Mutations in an antibody Fv designed against a P-II nitrogen regulator

The starting design is an antibody Fv modelled against the helices and neighbouring loops of a P-II family nitrogen regulator from Neptuniibacter. All structures and binding outcomes here come from computational prediction, and none is measured experimentally.

Target: MALKKVSAIVDEMRLNFIEDALIQSGVRGYTIHEVRGRGLYNDAYQQRELVNHTQVDVYTSEEQAEKIAELIMDTASQSGDSEGLVAILPVDGLYWMYDRKKATEDDFTFNEWGDDA

Starting design: VH: DVQLQESGPSLVKPSQTLSLTCSVTGDPGRVKGVSWIRKFPGNRLEYMGYVLDSGNTNYNPSLKSRISITRDTSKNQYYLDLNSVTTEDTATYYCANELFDYWGQGTLVTVSA VL: DIVLTQSPATLSVTPGNSVSLSCRASQSVKKNLHWYQQKSHESPRLLIKYASSLVSGIPSRFRGRGRGTRFRLSINSVETEDFGMYFCQQIYDYNFTFGGGTKLEIK

Predicted complex (target, then binder):
């Protein structure tokens, strides 16, 4: 039984669609952070060269983590410009504050929206 | 429940500025930005642009020289200004939230001398 | 700009029959495509999000599918309330363009 955290750094402009796409897939729990970071580009006029981004974290099962990462990447895509990353990290244990019970894979839902090929 | 409503003049003369307001009521905290869309005679929809509560905007390139979309988050209102209108700007104007799941009823604006 | 081409422009159907409406994008939009219904004197109503995700409250006879550049909206057993205009919209690019629409009318 393995749990994962899918952690994505995305543009603020795509955040609303990413949240909506996660909800439509049955993902109910995610957290959002405003972060500042530095990528492969430097802006010569900025003293610190830090750029504002949004970090989205989703706790999920190992089975679903790659699918959620793909959903985030596809939803964050736009013509000719996307920067960012998605990481999948191991989670050794996850507990619900309400009842102090350890989370299991069955606590996480992801429903793919697929083509009917 | 979220409700959007457009308000403003129904008649504007050529060369003037068309100014519309989108008012958000019900549960305005759930709206993170507003888009403006218009429907021409003949049922063609044109996306015009958006403003997010953060202040970020994006405009349809064909309108970029004469469009301004702004907001006042303390009033839960969003504004469309379209400068230098012509009769080709006659349309029904809609506002919608950032996810396009809530739309106003639309307001017909006629541009005529 | 991403151009969405809808076909046919008009589709006549007898209630009870099934139909399929087409939307083709000038470049891949992945699954970033929405479908709308608009009846006379009403605002657009969102039917399908992200090509295939049915909006809550929309009848299950509506079904969207496709990815990339080719998308379809199907209506199984058309009912009289289904007549009106149907639009696709891409949300892949920030200029969220619409297709030209398909008019669904009674035969």
């Amino acid at each position: 039984m393995a749990l994962k955290k899918v952690s994505a750094i995305v543009d603020e402009m795509r955040l609303n669609f990413i949240e909506d796409a996660l909800i439509q897939s049955g993902v109910r729990g995610y957290t959002i952070h405003e972060v500042r970071g530095r990528g492969l580009y430097n802006d010569a006029y900025q003293q610190r060269e830090l750029v504002n981004h949004t970090q989205v974290d989703v706790y999920t099962s190992e089975e679903q983590a790659e699918k959620i990462a793909e959903l985030i990447m596809d939803t964050a895509s736009q013509s000719g410009d996307s920067e960012g990353l998605v990481a999948i990290l191991p989670v050794d244990g996850l507990y619900w504050m309400y009842d102090r019970k350890k989370a299991t894979e069955d606590d996480f839902t992801f429903n793919e929206w697929g083509d009917d090929a | 429940d979220v409700q959007l409503q457009e308000s403003g003049p129904s008649l504007v003369k050529p060369s003037q500025t068309l100014s519309l307001t989108c008012s958000v009521t019900g549960d305005p905290g759930r709206v993170k930005g507003v888009s403006w869309i218009r429907k021409f005679p003949g049922n063609r929809l044109e996306y015009m642009g958006y403003v997010l509560d953060s202040g970020n905007t994006n405009y349809n390139p064909s309108l970029k020289s004469r469009i301004s979309i702004t907001r006042d988050t303390s009033k839960n209102q969003y504004y469309l200004d379209l400068n230098s209108v012509t009769t080709e700007d006659t349309a029904t104007y809609y506002c919608a939230n950032e996810l396009f799941d809530y739309w106003g009823q639309g307001t017909l604006v006629t541009v005529s001398a | 700009d991403i151009v969405l081409t809808q076909s046919p422009a008009t589709l006549s159907v007898t209630p009870g029959n099934s139909v399929s409406l087409s939307c083709r994008a000038s470049q891949s939009v992945k699954k970033n495509l929405h479908w709308y219904q608009q009846k006379s004197h009403e605002s657009p109503r969102l039917l399908i999000k992200y090509a295939s995700s049915l909006v809550s409250g929309i009848p299950s006879r509506f079904r969207g599918r496709g990815r990339g550049t080719r998308f379809r909206l199907s209506i199984n057993s058309v009912e009289t309330e289904d007549f009106g205009m149907y639009f696709c919209q891409q949300i892949y690019d920030y200029n969220f363009t619409f297709g030209g629409g398909t008019k669904l009318e009674i035969k």

Binder residues carry H: or L: for the heavy or light chain, and target residues have no prefix. Numbering is sequential along each chain.

The heavy chain covers Met13 and Asn16, while H:Leu99, L:Ile91 and L:Phe96 gather around Phe17. L:Lys49 forms a salt bridge with Asp20, CDR-L2 reaches Gln24 and Trp113, and CDR-L3 lies along the loop from Ser77 to Ser79. Each design is made from, and compared with, the best one so far, called the template.

Mutating L:Tyr50 to Asp and L:Ile91 to Phe is expected to weaken binding greatly. In the template, L:Tyr50 hydrogen-bonds to Asp20 and the Phe17 backbone and rests against Ala21 and Trp113, while L:Ile91 contacts Phe17 and bonds through its backbone to Arg14. The mutant cannot be placed reliably. Repulsion from Asp20 and crowding at Phe17 are both plausible causes.

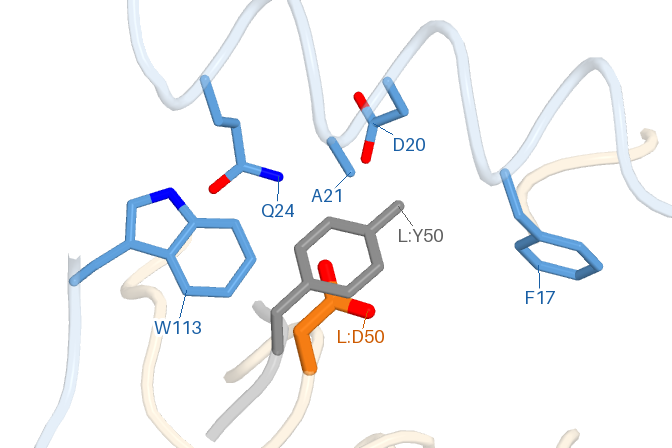
L:Tyr50 to Asp near Phe17, Asp20 and Trp113, with the old side chain gray, the new one orange and target residues blue. These views use one predicted model apiece and draw its polar contacts as dashes; a bond that most other predictions lack is treated as absent in the text.

L:Tyr92 to Asn likely makes the Fv a tighter binder than the template in the prediction. The tyrosine lies across Ser77, Gln78 and Ser79, whereas the asparagine hydrogen-bonds to Ser79. Neighbouring L:Asp93 also gains bonds to Ser79, although L:Tyr94 loses its hold on Met13 and Arg14. A small polar side chain may let the two loops pair more closely. This design becomes the template.

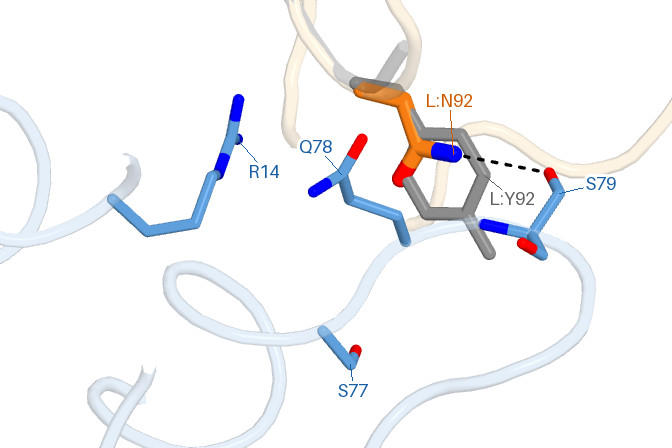
L:Tyr92 to Asn beside Ser77, Gln78 and Ser79.

Combining H:Arg30 to Ser, L:Asn32 to Leu and L:Asn92 to Tyr probably impairs binding, according to the model. Neither residue at H:30 engages the target. L:Leu32 exchanges a hydrogen bond to the Asp74 backbone for contact with Thr75, and L:Tyr92 lies along the serine loop again, with bonds to Arg14 and Gln78 replacing the one to Ser79. Nearby CDR-L2 loosens on Ala21 and Trp113. The cost cannot be assigned to one mutation, and the template stays.

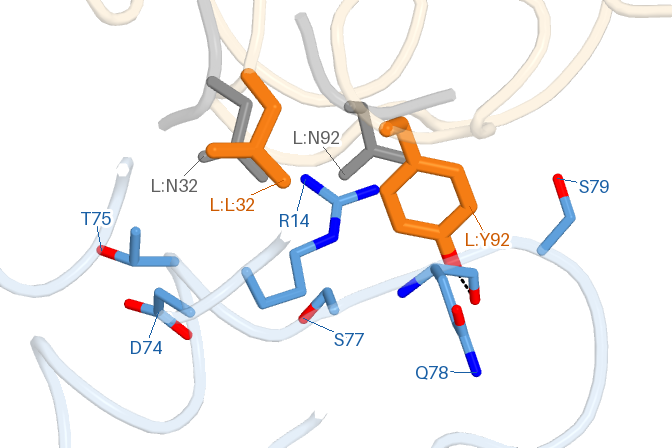
L:Asn92 to Tyr and L:Asn32 to Leu near Asp74, Thr75 and Ser79.

With H:Lys32 to Ser, L:Lys31 to Met and L:Val55 to Glu, predicted binding is worse. The methionine settles against Thr75 and Trp113, which the lysine only grazes. H:32 remains at the fringe of Asn16, and L:55 stays off the target. These contacts do not explain the loss, though all three mutations make the binder more negative opposite an acidic surface.

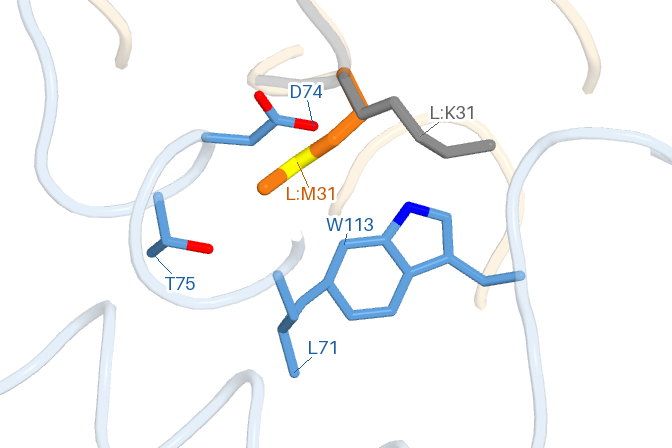
L:Lys31 to Met near Thr75 and Trp113.

The model indicates that L:Tyr50 to Phe with L:Ser53 to Thr weakens the interface. Phenylalanine keeps the ring against Phe17, Asp20, Ala21 and Trp113 but lacks the hydroxyl that bonds to Asp20 and the Phe17 backbone. Threonine touches Gln24 without the serine's hydrogen bond and leaves Trp113. Covering Asp20 while removing one of its polar partners may be costly, although the mutations are not separated.

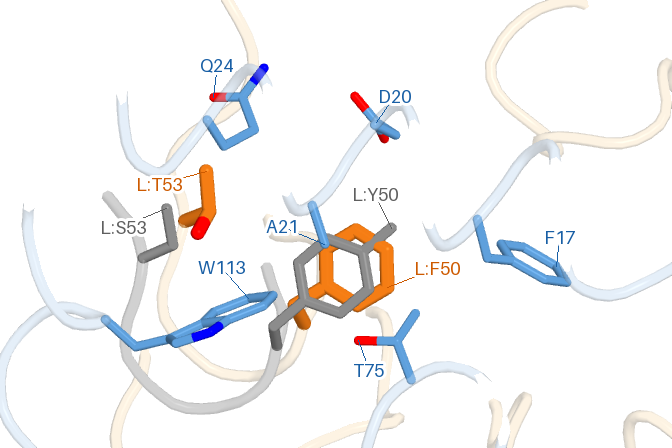
L:Tyr50 to Phe and L:Ser53 to Thr near Asp20, Gln24 and Trp113.

Changing H:Glu98 to Lys and H:Phe100 to Leu is expected to weaken binding. The lysine bonds to the Met13 backbone in place of the glutamate's contact with Asn16. The leucine no longer reaches Phe17, which the template's H:Phe100 touches. Thinner hydrophobic cover over Phe17 may contribute, as may the reversed charge.

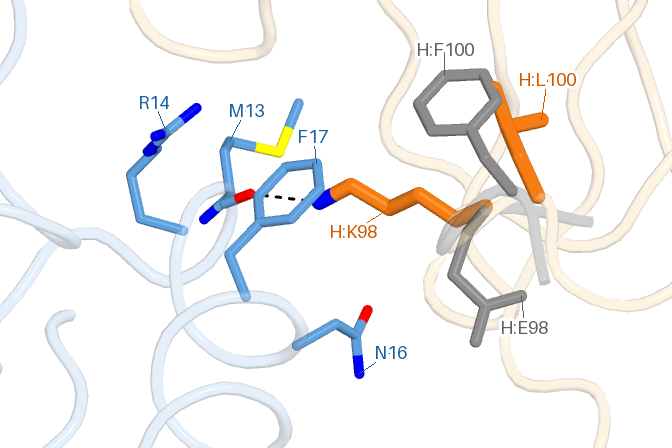
H:Glu98 to Lys and H:Phe100 to Leu near Met13, Asn16 and Phe17.

Together, L:Ser52 to Tyr, L:Ile91 to Asn and L:Asp93 to Leu likely make a far looser binder in the prediction. The template uses these positions to hold Trp113, Phe17 and Ser79, respectively, and no dependable binding arrangement emerges for the mutant. Asparagine would offer Phe17 a poor hydrophobic partner, leucine cannot make the aspartate's side-chain hydrogen bonds, and tyrosine may crowd the target's tail.

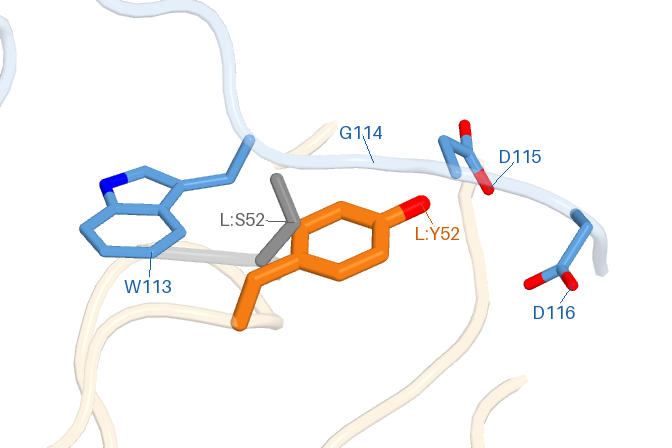
L:Ser52 to Tyr beside Trp113, Gly114 and Asp115.

The set of H:Tyr50 to His, H:Phe100 to Gln and L:Ile91 to Gly probably impairs binding severely, as modelled. H:Tyr50 normally rests on Met13, and the other two residues flank Phe17. The mutant's position on the target is uncertain. Stripping nonpolar surface from both sides of Phe17 is a reasonable explanation.

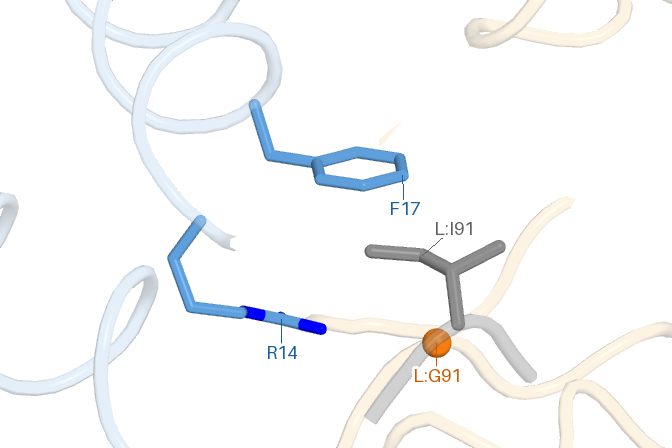
L:Ile91 to Gly beside Arg14 and Phe17.

Under H:Leu52 to Phe, H:Asn56 to Gly and L:Phe96 to Tyr, predicted binding is essentially unaffected. The larger H:Phe52 makes fuller contact with Met13, while glycine gives up the asparagine's contact with that residue, so the two may offset each other. L:Tyr96 keeps an aromatic ring on Phe17. The template is retained.

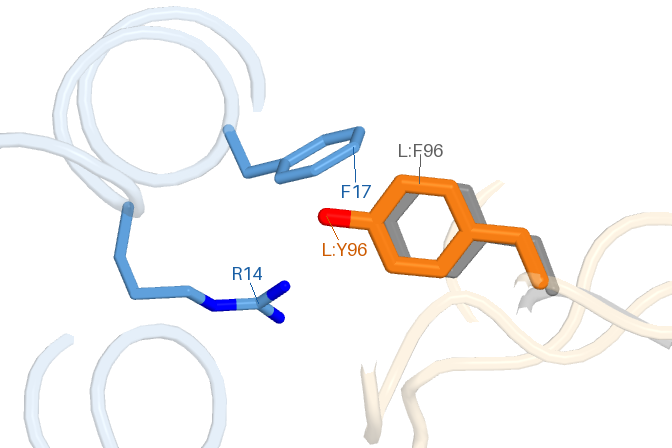
L:Phe96 to Tyr beside Arg14 and Phe17.

The model suggests that L:Ser53 to Val with L:Asn92 to Tyr leaves the interface about as strong. Valine replaces the hydrogen bond to Gln24 with nonpolar contact and still touches Trp113. Tyrosine returns to the serine loop, and L:92 and L:Asp93 lose their bonds to Ser79. Since asparagine is favored over tyrosine when changed alone, the valine or a new salt bridge from L:Lys30 to Asp74 may compensate. Neither mutation is kept.

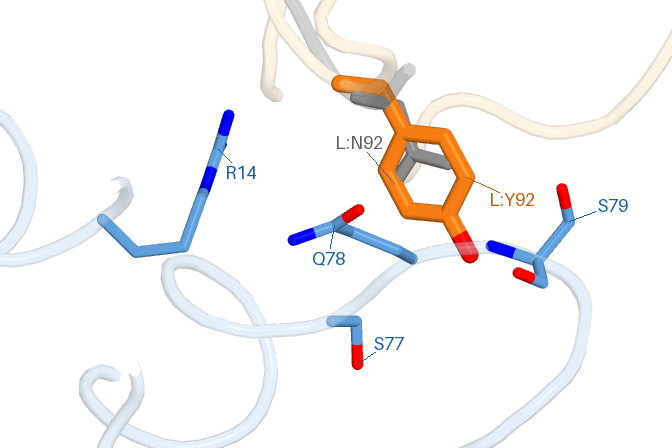
L:Asn92 to Tyr beside Ser77, Gln78 and Ser79.

Mutating L:Asn32 to Asp and L:Ile91 to Thr is expected to weaken binding sharply. No well-defined complex is obtained. Aspartate cannot normally donate a hydrogen bond to the Asp74 backbone and brings like charges together, while threonine offers Phe17 less nonpolar surface than isoleucine. Every replacement of L:Ile91 so far accompanies a large predicted loss, though always alongside other mutations.

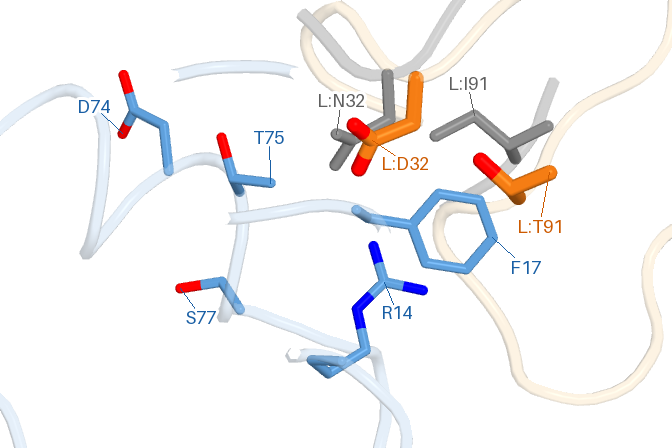
L:Ile91 to Thr and L:Asn32 to Asp near Phe17, Asp74 and Thr75.

L:Asn32 to Leu alone likely makes a looser binder than the template in the prediction. The hydrogen bond to the Asp74 backbone again gives way to contact with Thr75. On this template, the exchange appears unfavorable, even though H:Ser54 gains a bond to Glu12 and L:Tyr94 reaches Asp11 and Met13.

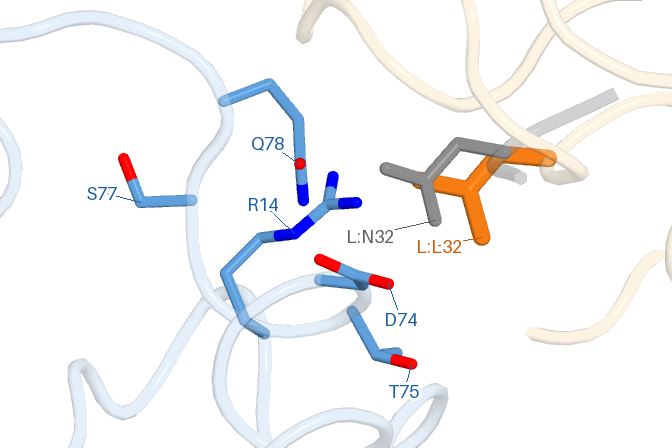
L:Asn32 to Leu beside Asp74 and Thr75.

Pairing L:Ser52 to Asn with L:Phe96 to Tyr probably makes little difference to modelled binding. Asparagine loses the serine's contact and backbone hydrogen bond with Trp113. Tyrosine stays on Phe17 and adds a hydrogen bond to Arg14. The changes may cancel, or both may be minor, and the template stands.

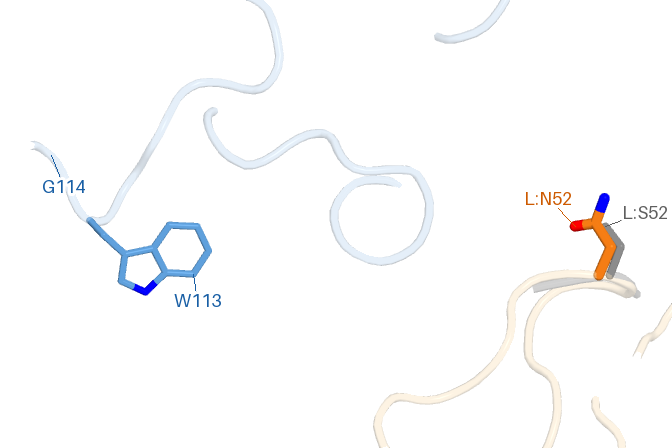
L:Ser52 to Asn near Trp113 and Gly114.

With L:Tyr94 to Asp, predicted binding is about the same. The tyrosine only brushes Gln78, whereas the aspartate forms a salt bridge with Arg14, a basic residue on an otherwise acidic face. However, L:Asn92 and L:Asp93 lose their bonds to Ser79, which may cancel the gain. The template is unchanged.

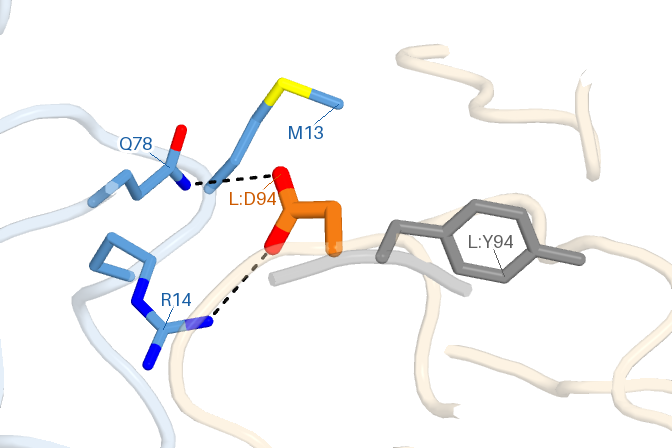
L:Tyr94 to Asp near Arg14 and Gln78.

The model indicates that H:Thr57 to Val, L:Ser53 to Ile and L:Tyr94 to Asp together strengthen the interface. L:Asp94 bridges to Arg14 and now also bonds to Gln78. L:Ile53 gives up the hydrogen bond to Gln24 but sets a larger nonpolar group against Trp113, and H:Val57 comes just within reach of Met13. L:Tyr50 loses its bond to the Phe17 backbone. Because the aspartate alone is neutral, the gain seems to require at least one of its companions. All three enter the template.

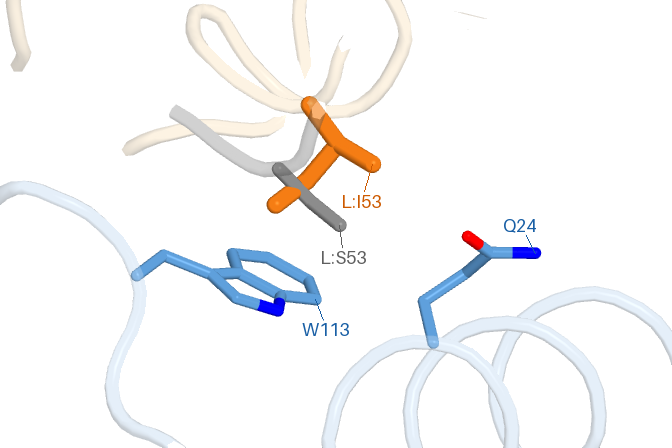
L:Ser53 to Ile beside Gln24 and Trp113.

Changing H:Tyr50 to Phe and L:Asn32 to Leu is expected to strengthen binding. The ring at H:50 stays on Met13, a nonpolar partner with little use for a hydroxyl. L:Leu32 again trades the Asp74 bond for Thr75 contact. This time, the backbones of L:Asn92 and L:Asp94 gain bonds to Arg14 and Gln78, and L:Tyr50 reaches Gln24. The leucine alone is unfavorable on the previous template, so the gain may come from the phenylalanine or from a better fit in the altered surroundings. Both mutations are carried forward.

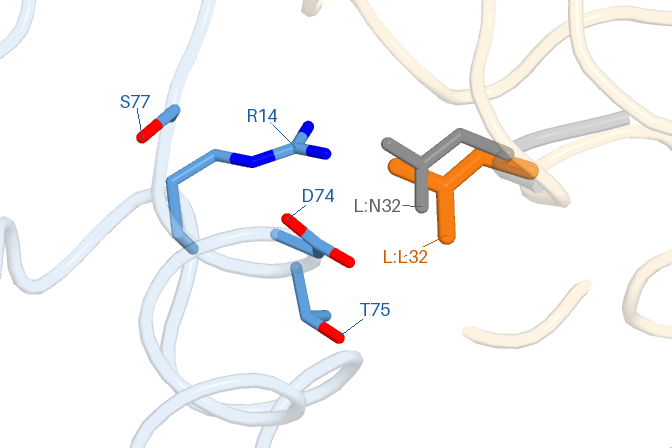
L:Asn32 to Leu near Arg14, Asp74 and Thr75.

Together, H:Phe50 to His, H:Phe100 to Gly and L:Asp93 to Tyr likely make a looser binder in the prediction. Histidine still touches Met13 but is more polar, glycine abandons Phe17, and tyrosine leans on Ser79 without the aspartate's hydrogen bonds. L:Gln27 also releases Ser79, and L:Asn92 releases Arg14. New contacts from H:Glu98 to Asn16 and Phe17 apparently do not compensate, and the template stays.

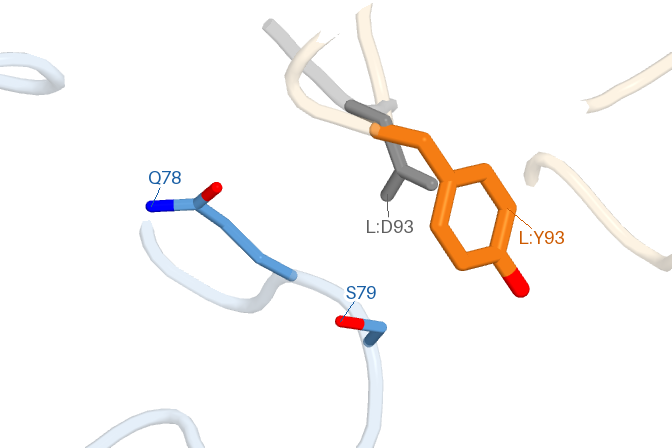
L:Asp93 to Tyr beside Gln78 and Ser79.

The best design overall carries H:Tyr50 to Phe, H:Thr57 to Val, L:Asn32 to Leu, L:Ser53 to Ile, L:Tyr92 to Asn and L:Tyr94 to Asp. It is predicted to bind far better than the starting design, with a confidently modelled interface.

Final design: VH: DVQLQESGPSLVKPSQTLSLTCSVTGDPGRVKGVSWIRKFPGNRLEYMGFVLDSGNVNYNPSLKSRISITRDTSKNQYYLDLNSVTTEDTATYYCANELFDYWGQGTLVTVSA VL: DIVLTQSPATLSVTPGNSVSLSCRASQSVKKLLHWYQQKSHESPRLLIKYASILVSGIPSRFRGRGRGTRFRLSINSVETEDFGMYFCQQINDDNFTFGGGTKLEIK

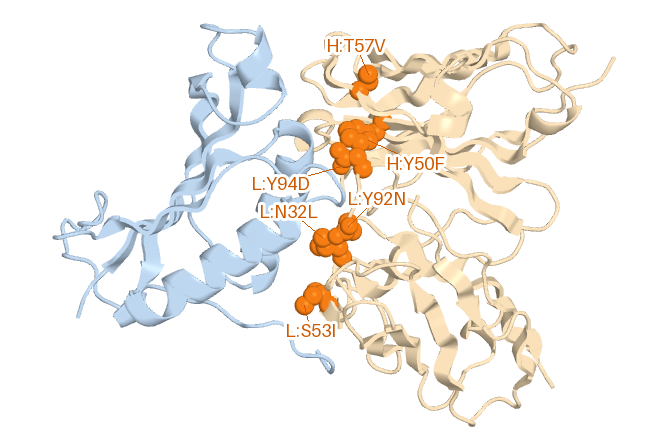
The whole final complex, with the target pale blue, the binder pale orange and side chains that differ from the start as orange spheres.

The predictions favor a hydrophobic centre on Phe17, made of H:Leu99, H:Phe100, L:Ile91 and an aromatic ring at L:96. Beside it, they favor Phe at H:50 and Leu at H:52 over Met13, and Ile at L:53 against Trp113, although these preferences rest on combined mutations. Around this centre, the preferred partners are polar: L:Tyr50 and L:Lys49 for Asp20, L:Asp94 for Arg14 and Gln78, and the small L:Asn92 and L:Asp93 along the loop bearing Ser79. Leucine at L:32 against Thr75 is supported only in the final combination.

The predictions disfavor designs that replace L:Ile91, shrink H:Phe100, remove the L:Tyr50 hydroxyl or put a bulky residue at L:93, with the caveat that none of these changes is tested alone. They also argue against acidic side chains facing Asp20 or Asp74. Added negative charge appears best placed opposite Arg14.